# Pairing a minibinder with the edge of an Aeromonas HTH domain

The site on this Aeromonas helix-turn-helix (HTH) domain protein posed a mixed chemical problem. A strand offered backbone groups for hydrogen bonding, while the helices beside it presented hydrophobic side chains interspersed with lysines. A 65-residue minibinder had to accommodate both surfaces with one fold.

Target sequence: MLCSQTIKMGSKEVSLLKYLAKNSGYVISKTELLHHVWPEQNVHENTVLVTLSGIRKIFRKAGLDCRCIVTIAKFGYIFYPRRGGVQ

Starting binder: PYILISGDGLIDENGNEVYLFIIVDADSKEEAIEEAKKEIEKQSDKYSKDNIEYAKEHLELLALQ

The two are predicted to dock like this:
Amino acid sequence: MLCSQTIKMGSKEVSLLKYLAKNSGYVISKTELLHHVWPEQNVHENTVLVTLSGIRKIFRKAGLDCRCIVTIAKFGYIFYPRRGGVQ
Amino acid sequence: PYILISGDGLIDENGNEVYLFIIVDADSKEEAIEEAKKEIEKQSDKYSKDNIEYAKEHLELLALQ
Repeated sequence: MLCSQTIKMGSKEVSLLKYLAKNSGYVISKTELLHHVWPEQNVHENTVLVTLSGIRKIFRKAGLDCRCIVTIAKFGYIFYPRRGGVQ
Repeated sequence: PYILISGDGLIDENGNEVYLFIIVDADSKEEAIEEAKKEIEKQSDKYSKDNIEYAKEHLELLALQ
């Protein structure tokens, strides 16, 4: 029997996660995330942080290591591949 | 485990687009995709048939694996 778990995710959480995972290993700035995930939208500057908080909650609920997404203060965010284990 | 995200088009009761984040412990990519389709089908009483089929047909495997 296969084990499975399903969690609802918002469209912005999906877009942000996909962009970070596509660029795993690279620090992505808040400005770049705002430009690619929220194009043509005026959003609060804390929108990236709020959306990441939602993704991290989803990861914790799923039993995934939420340290896959790391905040690099004043520079941006980086996604660590899970394949190397947890640091 | 495999991580999949449903295709777009699922709309909740507030008009917000939602996605299903699906984690499957399977032996192969193909098996994980089929299990994820079953998970989406379980939502068929919440969403229209057309939206459910679109979400199933546009599953994406995240390159986290």

All structures here, and every gain, loss or tie, were computed rather than measured. Target residues are always labelled as such; all others belong to the binder.

At the start, Y19, F21 and I23 in the binder's third strand formed backbone hydrogen bonds with target M9, I7 and Q5. The first and fourth strands lay against the target's helices. Each design was made from the running best, and its replacements were carried forward only if it came out ahead.

## The sheet and its polar flanks

The I5W/V24L design was predicted to bind worse than the start. In the first strand, I5 had rested on target V14, while V24 only grazed target C3 and S4. The larger side chains may have been hard to accommodate, but no reliable complex emerged to show this.

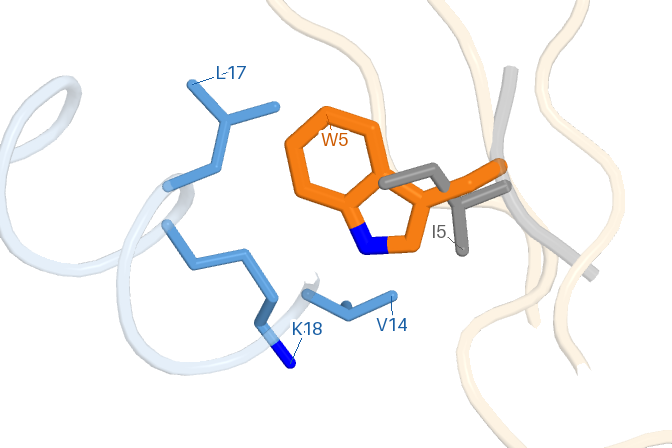
I5W is shown near target V14, L17 and K18, with the old side chain gray, the new one orange and target residues blue. Each close-up shows one of several predicted models, with close polar atoms joined by dashes; the text follows the consensus of the predictions, so the two can differ.

With I23L, predicted binding was essentially unchanged. Leucine kept the backbone bond to target Q5 and the contact with target A62, and also reached target L64. Either aliphatic shape seemed acceptable, and I23 stayed.

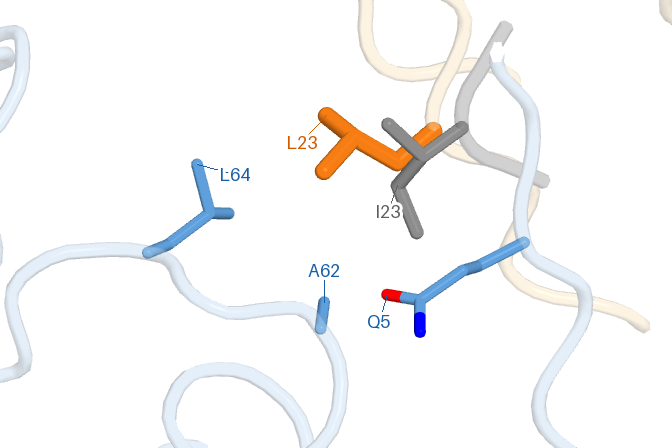
I23L is shown with target Q5, A62 and L64.

I5V/F21W/E39S/E60Y came out far behind in the prediction. F21 had occupied a hydrophobic patch formed by target M9, L17, I58, F59 and L64. E39 had hydrogen-bonded to target S4 and T6, and E60 had formed a salt bridge with target K18. With these and I5 all altered, and no trustworthy placement for the binder, no single replacement could be blamed.

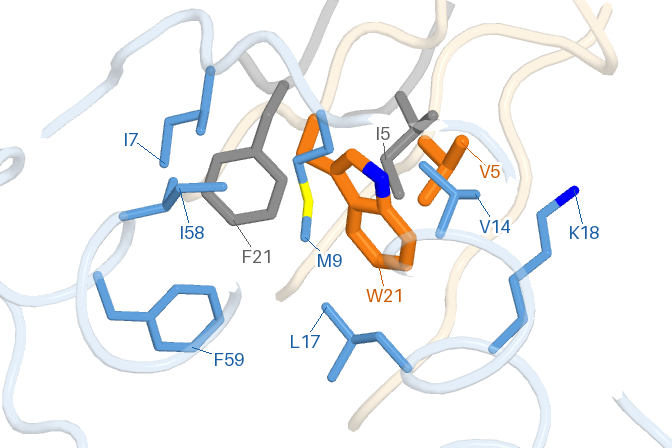
F21W and I5V appear among target I7, M9, V14, L17, K18, I58 and F59.

E60H alone reduced predicted binding. Histidine cannot supply the negative charge that this fourth-strand glutamate offered target K18. Loss of the salt bridge was a plausible cause, although the new binding geometry was uncertain.

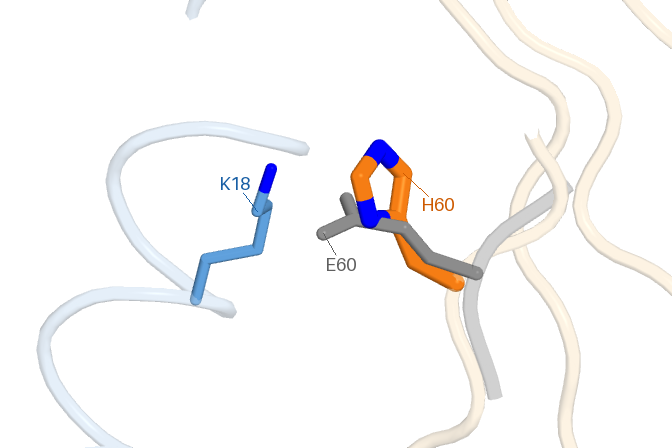
E60H is drawn beside target K18.

I22V/E31D/E39D/L64A was predicted to impair binding. I22 had only brushed the target, and E31 and L64 had made no consistent contact. Shortening E39, in the first helix, might have pulled its carboxylate away from target S4 and T6, but the model was too uncertain to tell.

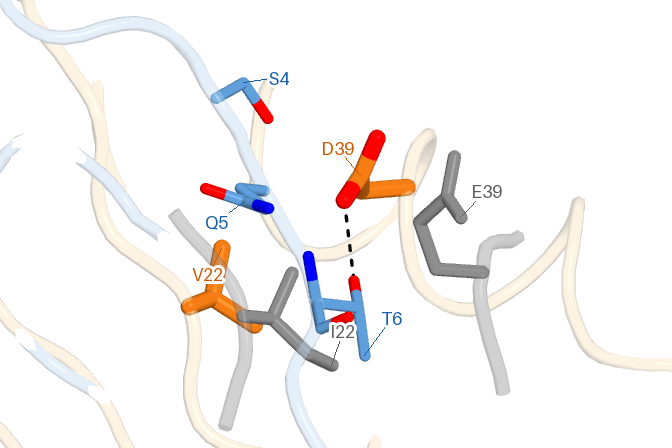
E39D and I22V are shown with target S4, Q5 and T6.

Predicted binding fell sharply with I22Y/A26I. I22 had skimmed target Q5 and T6, and loop residue A26 had no regular partner. The design could not be placed reliably, so crowding or a disturbed binder fold remained conjectures.

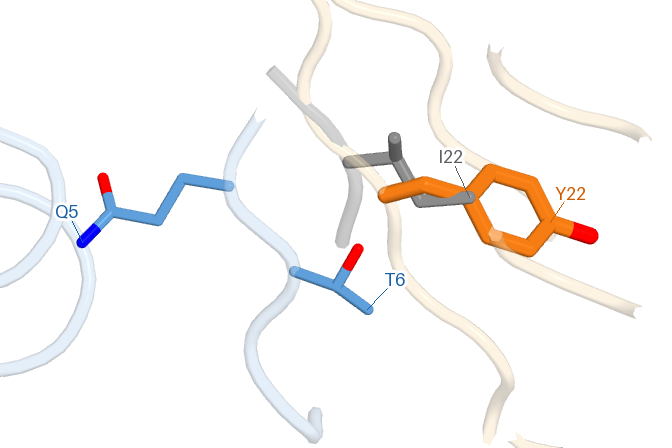
I22Y is overlaid on the earlier design's pose, near target Q5 and T6.

## The pairing strand, its loop and the neighbouring strands

D25P improved predicted binding and became the running best. In the loop after the third strand, aspartate had hardly reached target L2 and C3, whereas proline settled against target C3 and S4. V18 also gained contact with target K8. Proline removes a charge and restricts the backbone, which may have held this loop against the target.

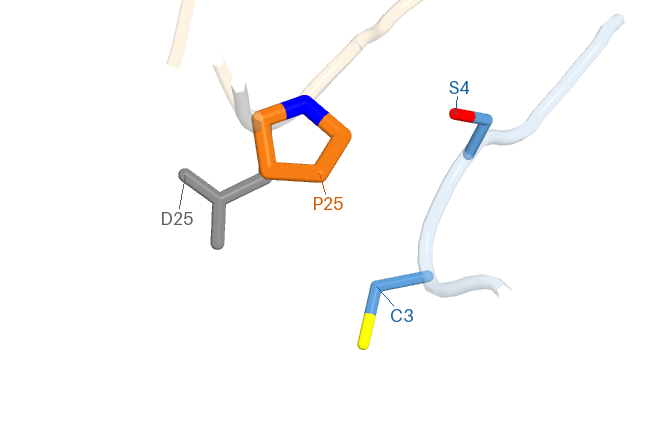
D25P appears beside target C3 and S4.

F21L/I23T came out behind this new running best in the prediction. Leucine kept its packing against target M9 but lost target I58, F59 and L64. Threonine added a hydrogen bond to the backbone of target Q5 and packed against target L64 instead of target Q5 and A62. The strands stayed paired, so thinner hydrophobic packing across both positions was one possible explanation.

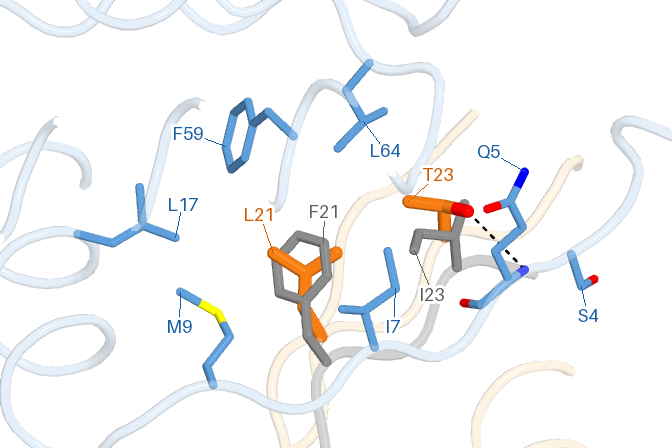
F21L and I23T are shown with target S4, Q5, I7, M9, L17, F59 and L64.

I5V by itself was predicted to bind worse. Valine, one carbon smaller, still touched target V14, so the contacts did not explain the loss.

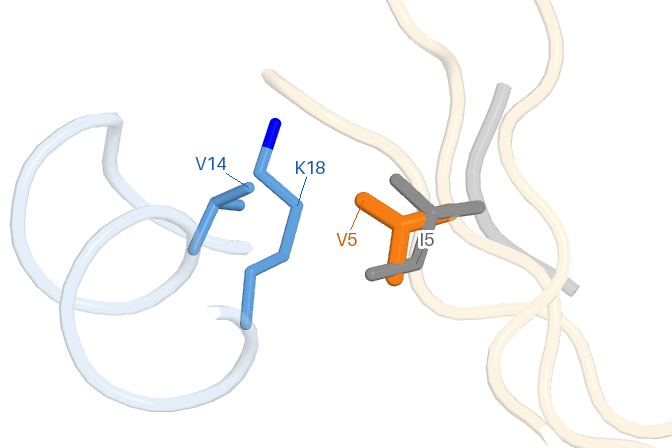
I5V is drawn near target V14 and K18.

I22L/P25A/K42R/L62R greatly reduced predicted binding. It removed the helpful proline and put a charge where L62, in the fourth strand, had met hydrophobic target L17. Either could have hurt, but the replacements came together and yielded no dependable complex.

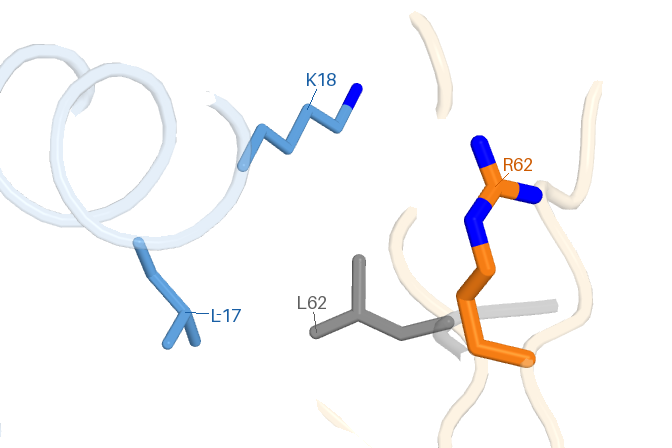
L62R is superimposed on the earlier design's pose, beside target L17 and K18.

F21L/L64V came out ahead in the prediction, and both replacements were kept. Leucine again gave up much of the ring's packing. However, binder position 64 shifted from target F79 to target R82, gaining a backbone hydrogen bond, while A63 met target F79 and P81 and I23 reached target L64. These gains may have compensated, though neither replacement was tested alone.

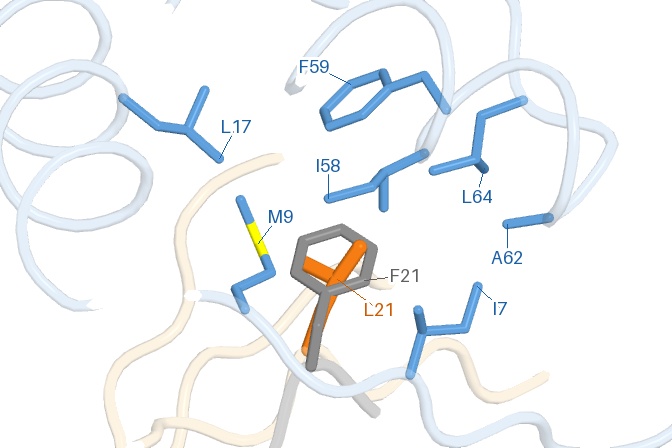
F21L appears among target I7, M9, L17, I58, F59, A62 and L64.

S6T/L62I left predicted binding about the same and was not retained. Position 6 had no lasting target contact in either form. I62 kept target L17 and added target K18, while P25 lost target C3.

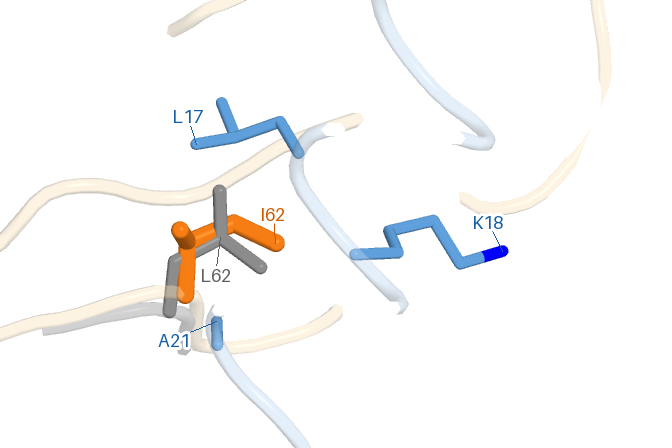
L62I is shown with target L17, K18 and A21.

L4F/S6T/I23T/L62I was predicted to improve binding and became the running best. Positions 4 and 6 made no steady contact, T23 stayed paired with target Q5 but lost target A62, and I62 remained on target L17. Elsewhere, D12 gained a salt bridge to target K8 and I5 left target V14. A subtle repositioning of the sheet was possible, but contacts at the replaced positions did not account for the gain.

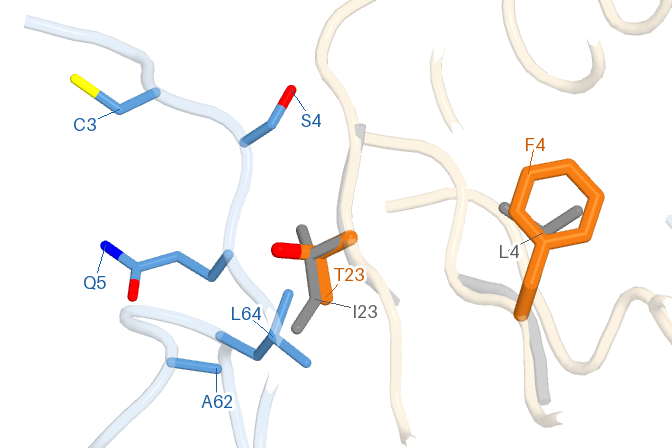
I23T and L4F are drawn with target C3, S4, Q5, A62 and L64.

## The face against the target's helices

With L21D/T23I, predicted binding was greatly reduced. Both backbone pairings survived, and D21 lay against target I7 and M9. Because isoleucine had served at position 23 in earlier running bests, aspartate was the likelier cause: moving a carboxylate from water into hydrophobic surroundings is costly.

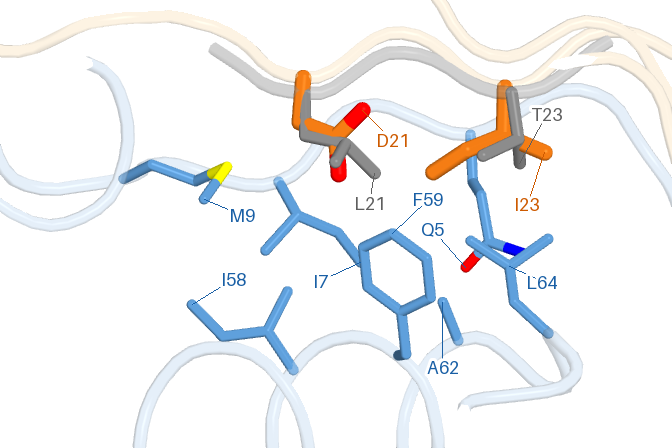
L21D and T23I appear with target Q5, I7, M9, I58, F59, A62 and L64.

I5V/Y54L was predicted to bind better and was carried forward. I5 had by now been touching only target K18, whereas valine met both target V14 and K18. Y19 and E60 regained packing against target M9 and K18, respectively. Position 54, in the second helix, had no stable target contact. Since I5V alone had fallen behind earlier, the gain probably depended on Y54L or on the intervening replacements.

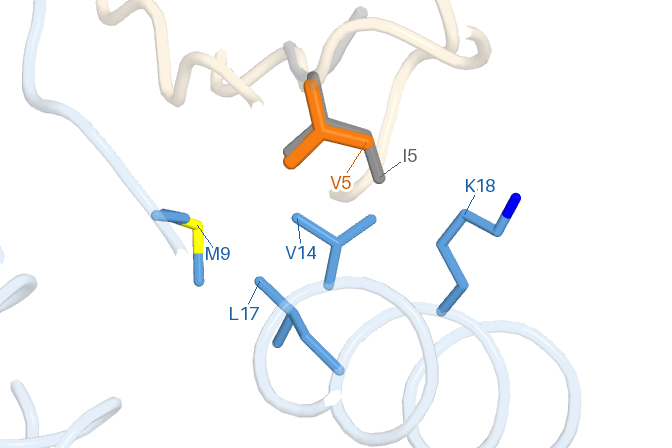
I5V is shown among target M9, V14, L17 and K18.

I3F/V5E fell far behind in the prediction. F3 added target F59 to its contact with target L64, and E5 formed a salt bridge with target K18, but Y19, E60 and I62 each lost some packing. A charge against hydrophobic target V14, or the larger ring at position 3, may have cost more than the new contacts returned.

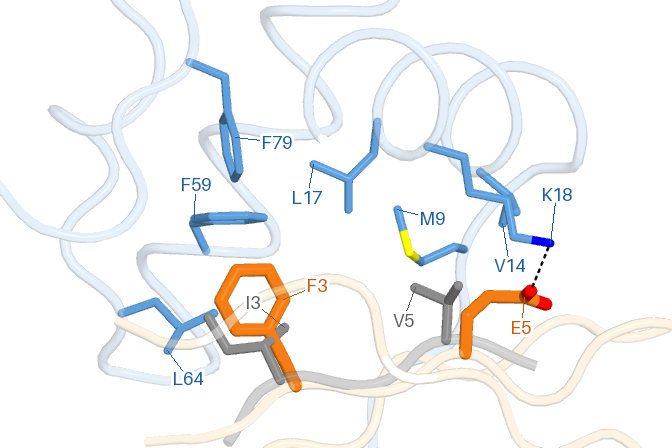
V5E and I3F are drawn with target M9, V14, L17, K18, F59, L64 and F79.

L21F/I62L made no clear difference to predicted binding, so the running best stood. Phenylalanine regained target L17, I58 and L64, while position 62 lost target A21 and F79. The effects may have cancelled, or both may have been small.

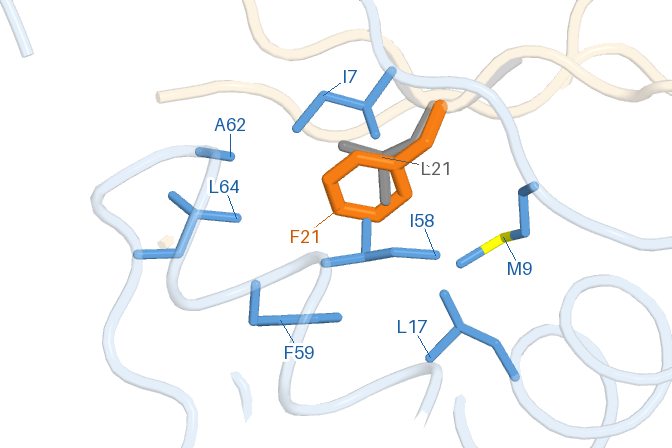
L21F appears among target I7, M9, L17, I58, F59, A62 and L64.

## The whole interface

The best design overall carried L4F/I5V/S6T/F21L/I23T/D25P/Y54L/L62I/L64V. It was predicted to bind far better than the start, with a confidently modelled interface.

Final binder: PYIFVTGDGLIDENGNEVYLLITVPADSKEEAIEEAKKEIEKQSDKYSKDNIELAKEHLELIAVQ

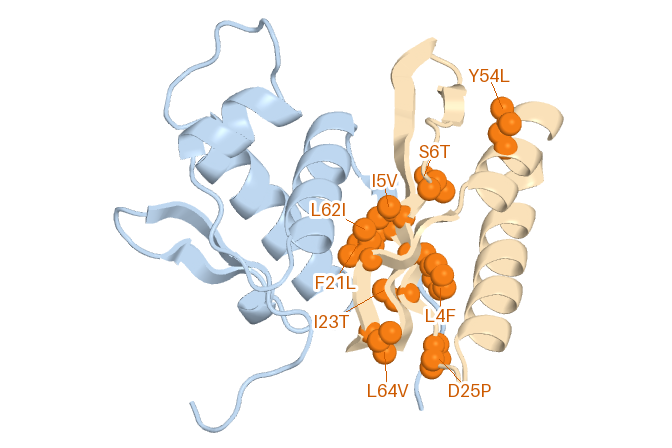
The final complex is shown with the target pale blue, the binder pale orange and side chains that differ from the start as orange spheres.

The predictions favored a binder strand paired through positions 19, 21 and 23 with target M9, I7 and Q5, followed by proline at 25. Position 21 suited leucine or phenylalanine, while 23 accepted isoleucine, leucine or, in some backgrounds, threonine. Around that strand, the better designs placed aliphatic side chains at 3, 5 and 62 against target L64, V14 and L17, kept glutamate at 60 opposite target K18, and brought A63 against target F79 and P81.

The predictions argued against giving up the acid at 60. They also disfavored designs with charges at 5, 21 or 62, tryptophan at 21, or aromatic rings at 3, 5 or 22, although each of these warnings came from replacements made in combination.